Client: My target is a bacterial cytoplasmic protein. The site lies mostly on strands, where acidic, basic and hydrophobic side chains sit together, so my nanobody must cover greasy surface without stranding charges.

Target: MVIGACKIVLRIPDSQSLKSKRYIVRKIKDRVRHRFNVSISEVDDQDLWQVTSIGFATVSNDRKIVQSTLDQVVNMVEDMGVGELLDYTIEIL

Starting nanobody: QVQLQESGGGLVQPGGSLRLSCAASGSDVSEYSIGWYRQPPGKQREWVATITSDGITHYADSVKGRFAISRDNAKNTVYLQMNDLKPEDTAVYYCNAQNLFFNSWGQGTQVTVSS

Consultant: All structures and binding outcomes here come from computational prediction, not measurement. Numbering is sequential along each chain, with no antibody scheme.

Initially, the binder's framework rests against target L48, W49, R11, V51 and L86. CDR1 and CDR2 meet target L86 and D87. In CDR3, Q98 hydrogen-bonds to target K7, D45 and S53, N103 bonds to target D44, and L100 lies across the strands.

Client: Would swapping the starting design for T52N/D54R improve binding?

Consultant: Yes, an improvement is predicted, and this becomes the working design. In CDR2, N52 keeps threonine's contact with target D87 and adds a hydrogen bond to the target's L86 backbone. Position 54, previously unengaged, forms a salt bridge with target D87, lies against target Y88 and bonds to its backbone. Replacing an acid with a base near an aspartate plausibly outweighs the hydrogen bonds lost by binder S33 and H58.

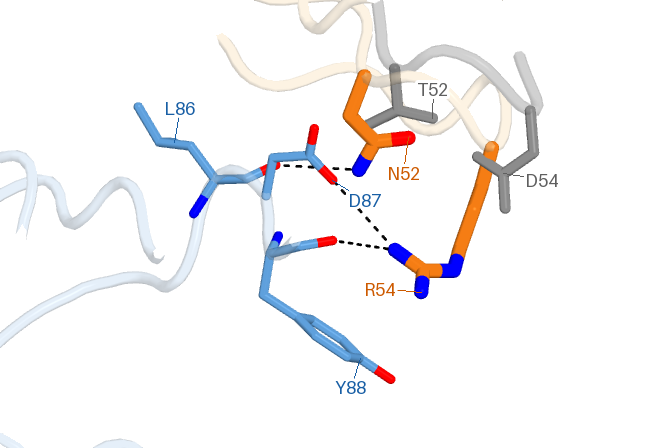
T52N/D54R beside target L86, D87 and Y88, with old side chains gray, new ones orange and target residues blue. Throughout, dashed lines are the polar contacts of just the one model drawn; the discussion ignores those that don't recur across predictions.

Client: Does N52Y/H58N/F101K tend to improve or spoil binding?

Consultant: It is predicted to spoil it badly. In the working design, N52 bonds to the target's L86 backbone, H58 contacts target E84 and L86, and F101 in CDR3 has no steady partner. The variant cannot be placed reliably, so there are no new contacts to interpret.

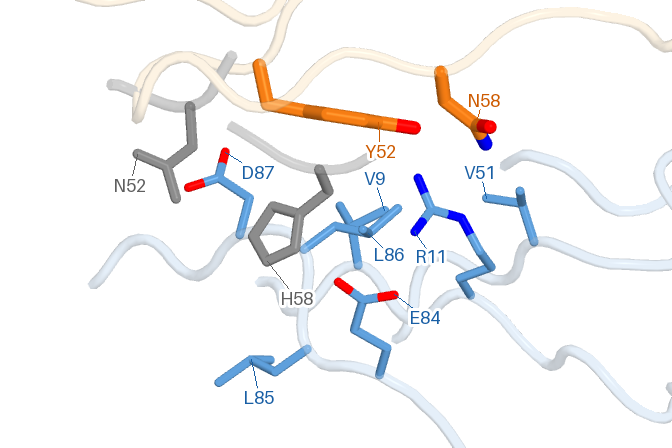
N52Y/H58N near target E84, L85, L86 and D87.

Client: Does Q98R/N103P enhance binding?

Consultant: No, modelled binding falls sharply. In CDR3, R98 gains salt bridges to target D44 and D45 but loses glutamine's bond to target K7. P103 touches target D44 without asparagine's hydrogen bond. A neutral amide may suit these mixed charges better, though proline could also be responsible.

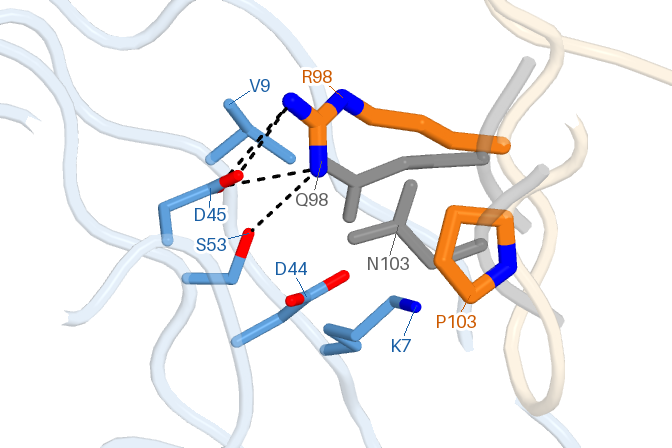
Q98R/N103P among target K7, D44, D45 and S53.

Client: Would N52P/R54V/N99D improve on the working design?

Consultant: No, it is a predicted setback. Binder P52 cannot donate the hydrogen bond to target L86, and V54 only grazes target D87, without arginine's salt bridge. D99 in CDR3 preserves the backbone bond to target K7. New bonds from binder S33 and S53 to target D87 apparently fail to compensate.

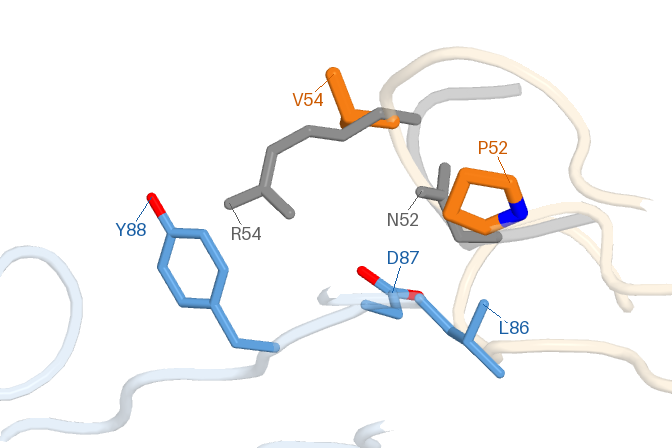
N52P/R54V beside target L86, D87 and Y88.

Client: Does T50F/H58R/F101Y tend to help or hurt?

Consultant: It is expected to hurt. In CDR2, F50 covers target L86 and D87 where threonine hardly reaches, and R58 trades target E84 for the L85 backbone. Binder Y101 gains a bond to target E91. However, binder N52 loses its hydrogen bond and R54 its salt bridge, which may cost more than the additions supply.

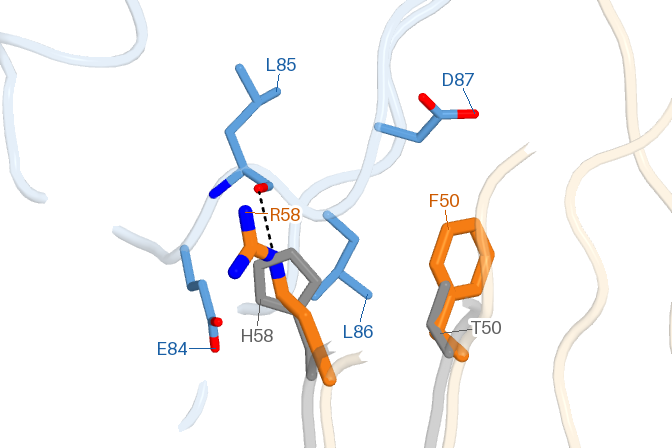
T50F/H58R along target E84, L85, L86 and D87.

Client: Does R54I alone enhance binding?

Consultant: No, it reduces predicted binding. Isoleucine keeps none of arginine's contacts with target D87 and Y88, and binder N52 also loses its hydrogen bond. This step isolates the arginine's value, suggesting that its reach and charge help position the loop.

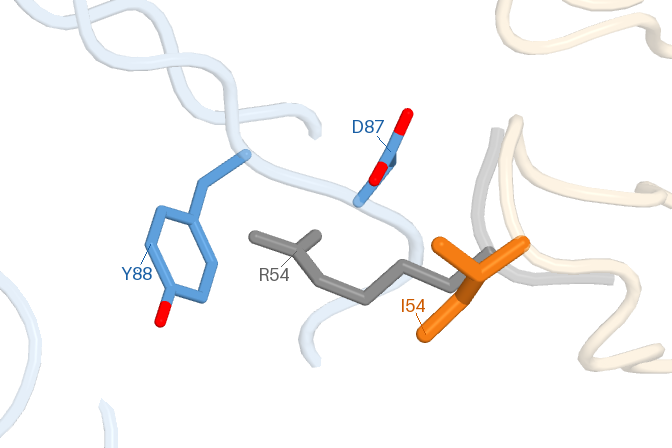
R54I beside target D87 and Y88.

Client: Would switching to S53F/N99T/F101Y be an improvement?

Consultant: No, a large setback is predicted. In CDR2, F53 presses against target D87, which serine only brushes. Binder T99 retains the backbone bond to target K7, and Y101 adds a bond to target E91. Covering a carboxylate with a phenyl ring may be costly, but the contacts do not clearly explain the drop.

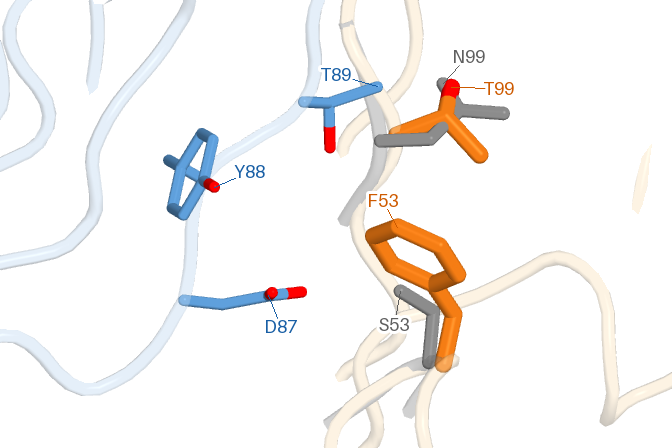
S53F/N99T near target D87, Y88 and T89.

Client: Does F101L/F102Q improve or spoil binding?

Consultant: It seems to do neither in the predictions, so the working design stays. Binder position 101 still lacks a steady partner, while 102 goes from grazing target K7 to bonding with it through the binder's backbone, without evident benefit.

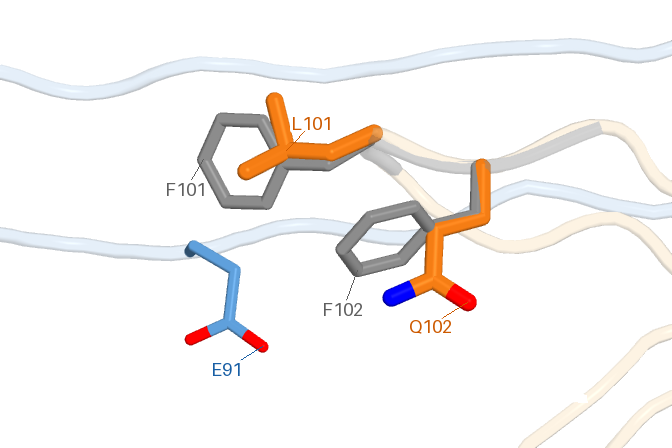
F101L/F102Q near target E91.

Client: Does L100F enhance binding?

Consultant: No, computed binding is about the same, and leucine stays. Both side chains cover target A5, C6, K7, T89 and E91, so this patch seems to accept either hydrophobic shape. A few added contacts elsewhere make no clear difference.

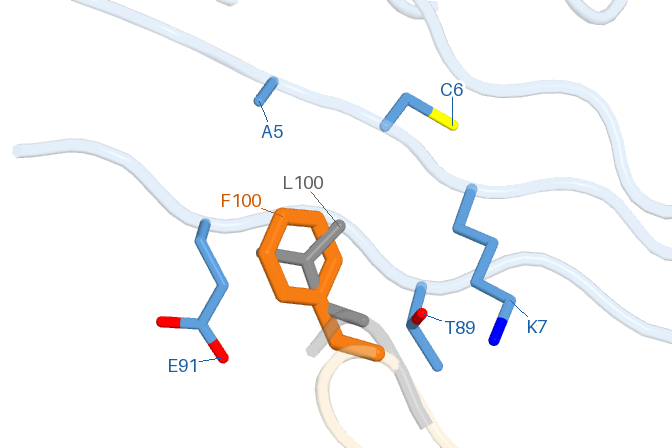
L100F against target A5, C6, K7, T89 and E91.

Client: Would S53R/R54Y/N99Q make a better binder?

Consultant: No, the prediction is a major setback. Binder R53 takes over the salt bridge to target D87 and the bond to the Y88 backbone, while binder Y54 finds no steady partner and N52 loses its hydrogen bond. Q99 keeps the backbone bond to target K7. The arginine's exact placement probably matters as well as its charge.

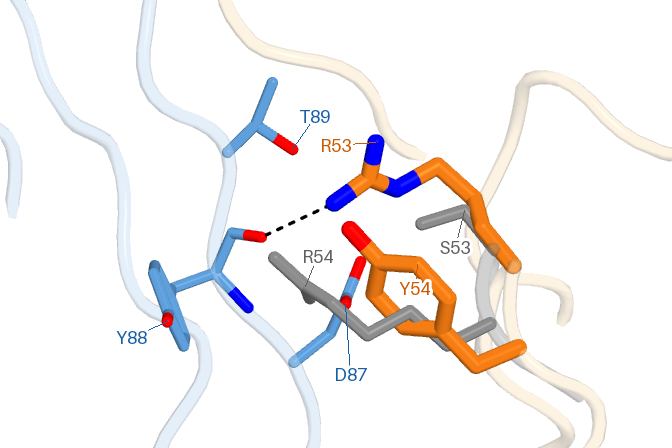
S53R/R54Y beside target D87, Y88 and T89.

Client: Does F102P tend to improve or spoil the interaction?

Consultant: It spoils modelled binding severely. Phenylalanine only brushes target K7, and proline only brushes target D44, but their neighbours change partners: binder Q98 loses its bond to target K7, which now bonds to binder F101 and N103. Proline's constrained backbone probably reshapes CDR3.

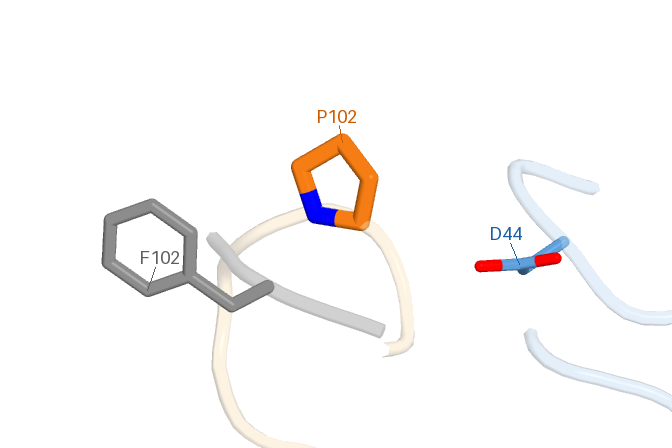
F102P near target D44.

Client: Does T50Y/R54M/N103R strengthen binding?

Consultant: No, predicted binding is far weaker. Binder Y50 gains a bond to target D87, and R103 replaces a hydrogen bond with salt bridges to target D44 and D45. But binder M54 loses all of arginine's contacts, N52 loses its bond, and Q44 leaves target W49. New salt bridges do not appear to offset those losses.

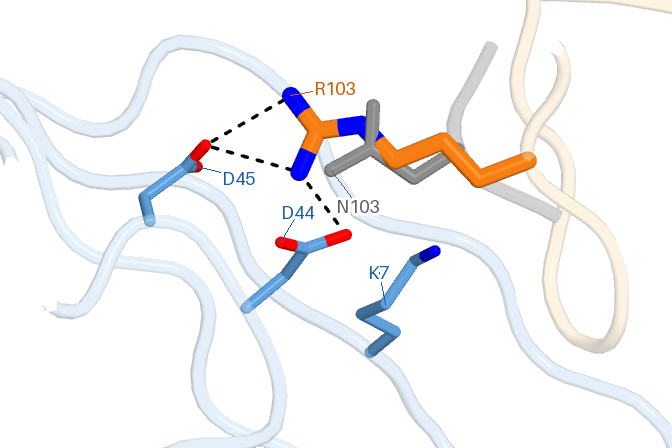
N103R among target K7, D44 and D45.

Client: Would swapping in S33G/S53D/N99Y improve matters?

Consultant: No, it is a large computed setback. G33 in CDR1 gives up most of serine's contact with target D87, and binder D53 puts a negative charge beside that same acid. Binder N52 also loses its bond. Repulsion may contribute to the decline, despite Y99 gaining contacts with target T89 and E91.

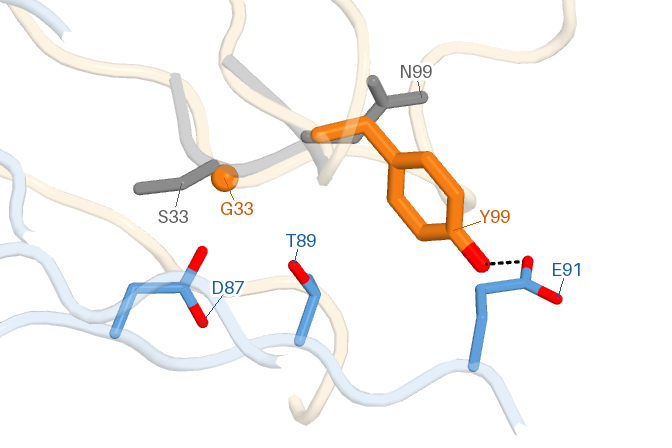
S33G/N99Y near target D87, T89 and E91.

Client: Does N52F help or harm binding?

Consultant: It is predicted to harm it greatly. Phenylalanine lacks the amide that bonds to the target's L86 backbone, and no dependable bound arrangement emerges. Together with the earlier tyrosine variant, this suggests that an aromatic ring fits poorly here.

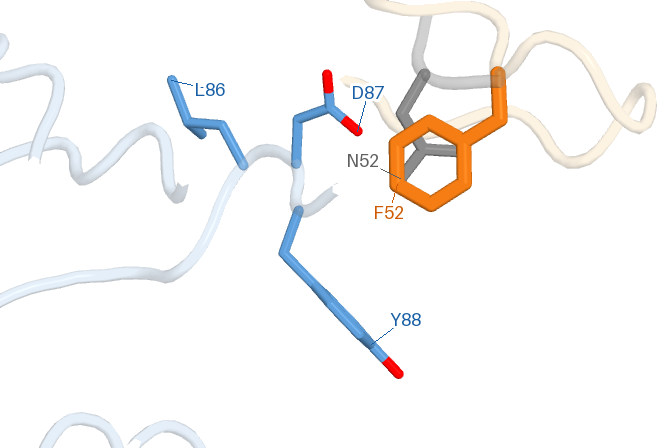
N52F beside target L86, D87 and Y88.

Client: Does S33T/N52D enhance binding?

Consultant: No, expected binding decreases. Binder T33 adds a hydrogen bond to target D87, but D52 brings a like charge close to that acid and loses the bond to target L86. Binder R54 also lets go of target D87 and Y88, perhaps because repulsion displaces the loop.

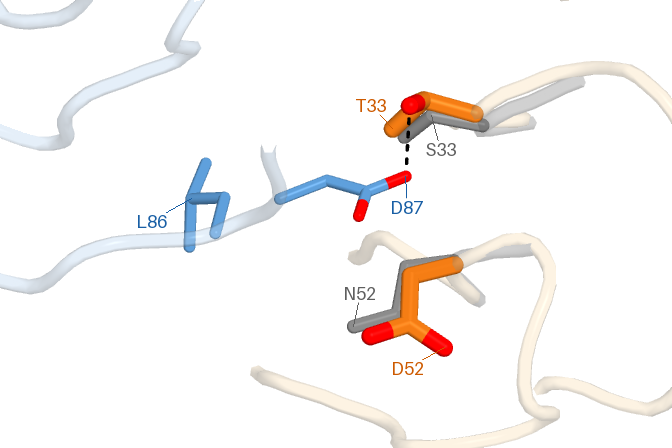
S33T/N52D beside target L86 and D87.

Client: Would V29I/H58F/N99A improve on the working design?

Consultant: Yes, it is a predicted improvement, and all three changes carry forward. Binder F58 lacks histidine's hydrogen bond to target E84 but still lies against E84 and L86, and the leucine may prefer a greasier ring. I29 in CDR1, like valine, has no steady contact, and A99 keeps the backbone bond to target K7. Binder S53 and F102 gain backbone bonds to target D87 and K7, respectively. No single change can take the credit.

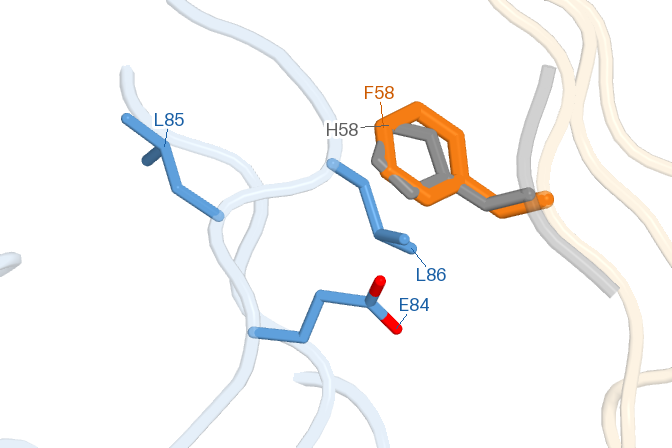
H58F against target E84, L85 and L86.

Client: Does S33Y tend to improve or spoil binding?

Consultant: It improves modelled binding and joins the working design. Serine contacts only target D87, whereas tyrosine also reaches target V9 and L86. Its ring plausibly covers hydrophobic surface that the small CDR1 residue leaves open.

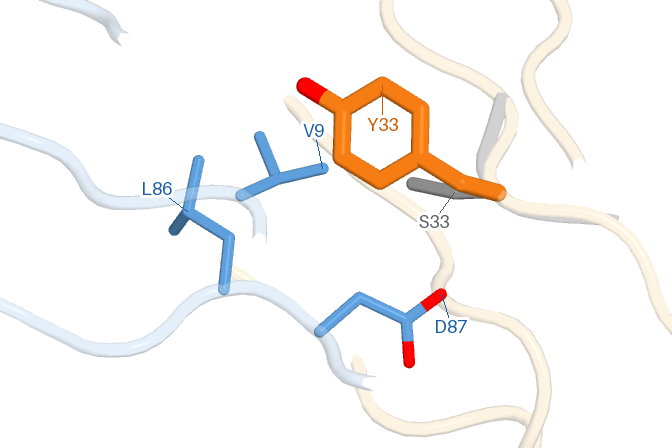
S33Y against target V9, L86 and D87.

Client: Which design comes out best overall?

Consultant: The one carrying V29I/S33Y/T52N/D54R/H58F/N99A. It is predicted to bind far better than the start, with a confidently modelled interface.

Its sequence is: QVQLQESGGGLVQPGGSLRLSCAASGSDISEYYIGWYRQPPGKQREWVATINSRGITFYADSVKGRFAISRDNAKNTVYLQMNDLKPEDTAVYYCNAQALFFNSWGQGTQVTVSS

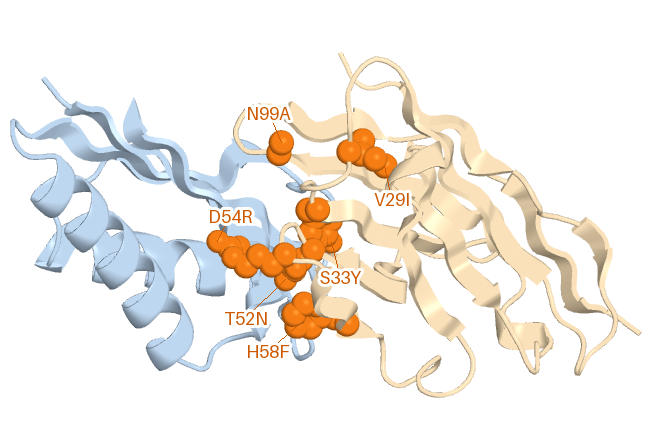
The whole final complex, with the target pale blue, the binder pale orange and side chains that differ from the start as orange spheres.

Client: So what does this target want from a binder?

Consultant: The predictions favor a precise polar grip on target L86, D87 and Y88: a compact, neutral hydrogen-bond donor at binder position 52, a small serine at 53 and arginine at 54. Around it, they favor aromatic cover for target V9 and L86, most clearly from binder Y33 and possibly from F58.

In CDR3, they favor keeping the amides Q98 and N103 against the mixed charges of target K7, D44 and D45, with leucine or phenylalanine at binder position 100. Position 99 bonds through its backbone, so alanine suffices. Framework Y37, Q44, R45 and W47 supply further packing, though alternatives there are untested.

The predictions argue against aromatic rings at 52, losing or moving the arginine at 54, and proline at 102. Acids beside target D87 also look unfavorable, although that evidence comes from combined changes. An added contact seldom pays when the binder's N52 and R54 lose theirs.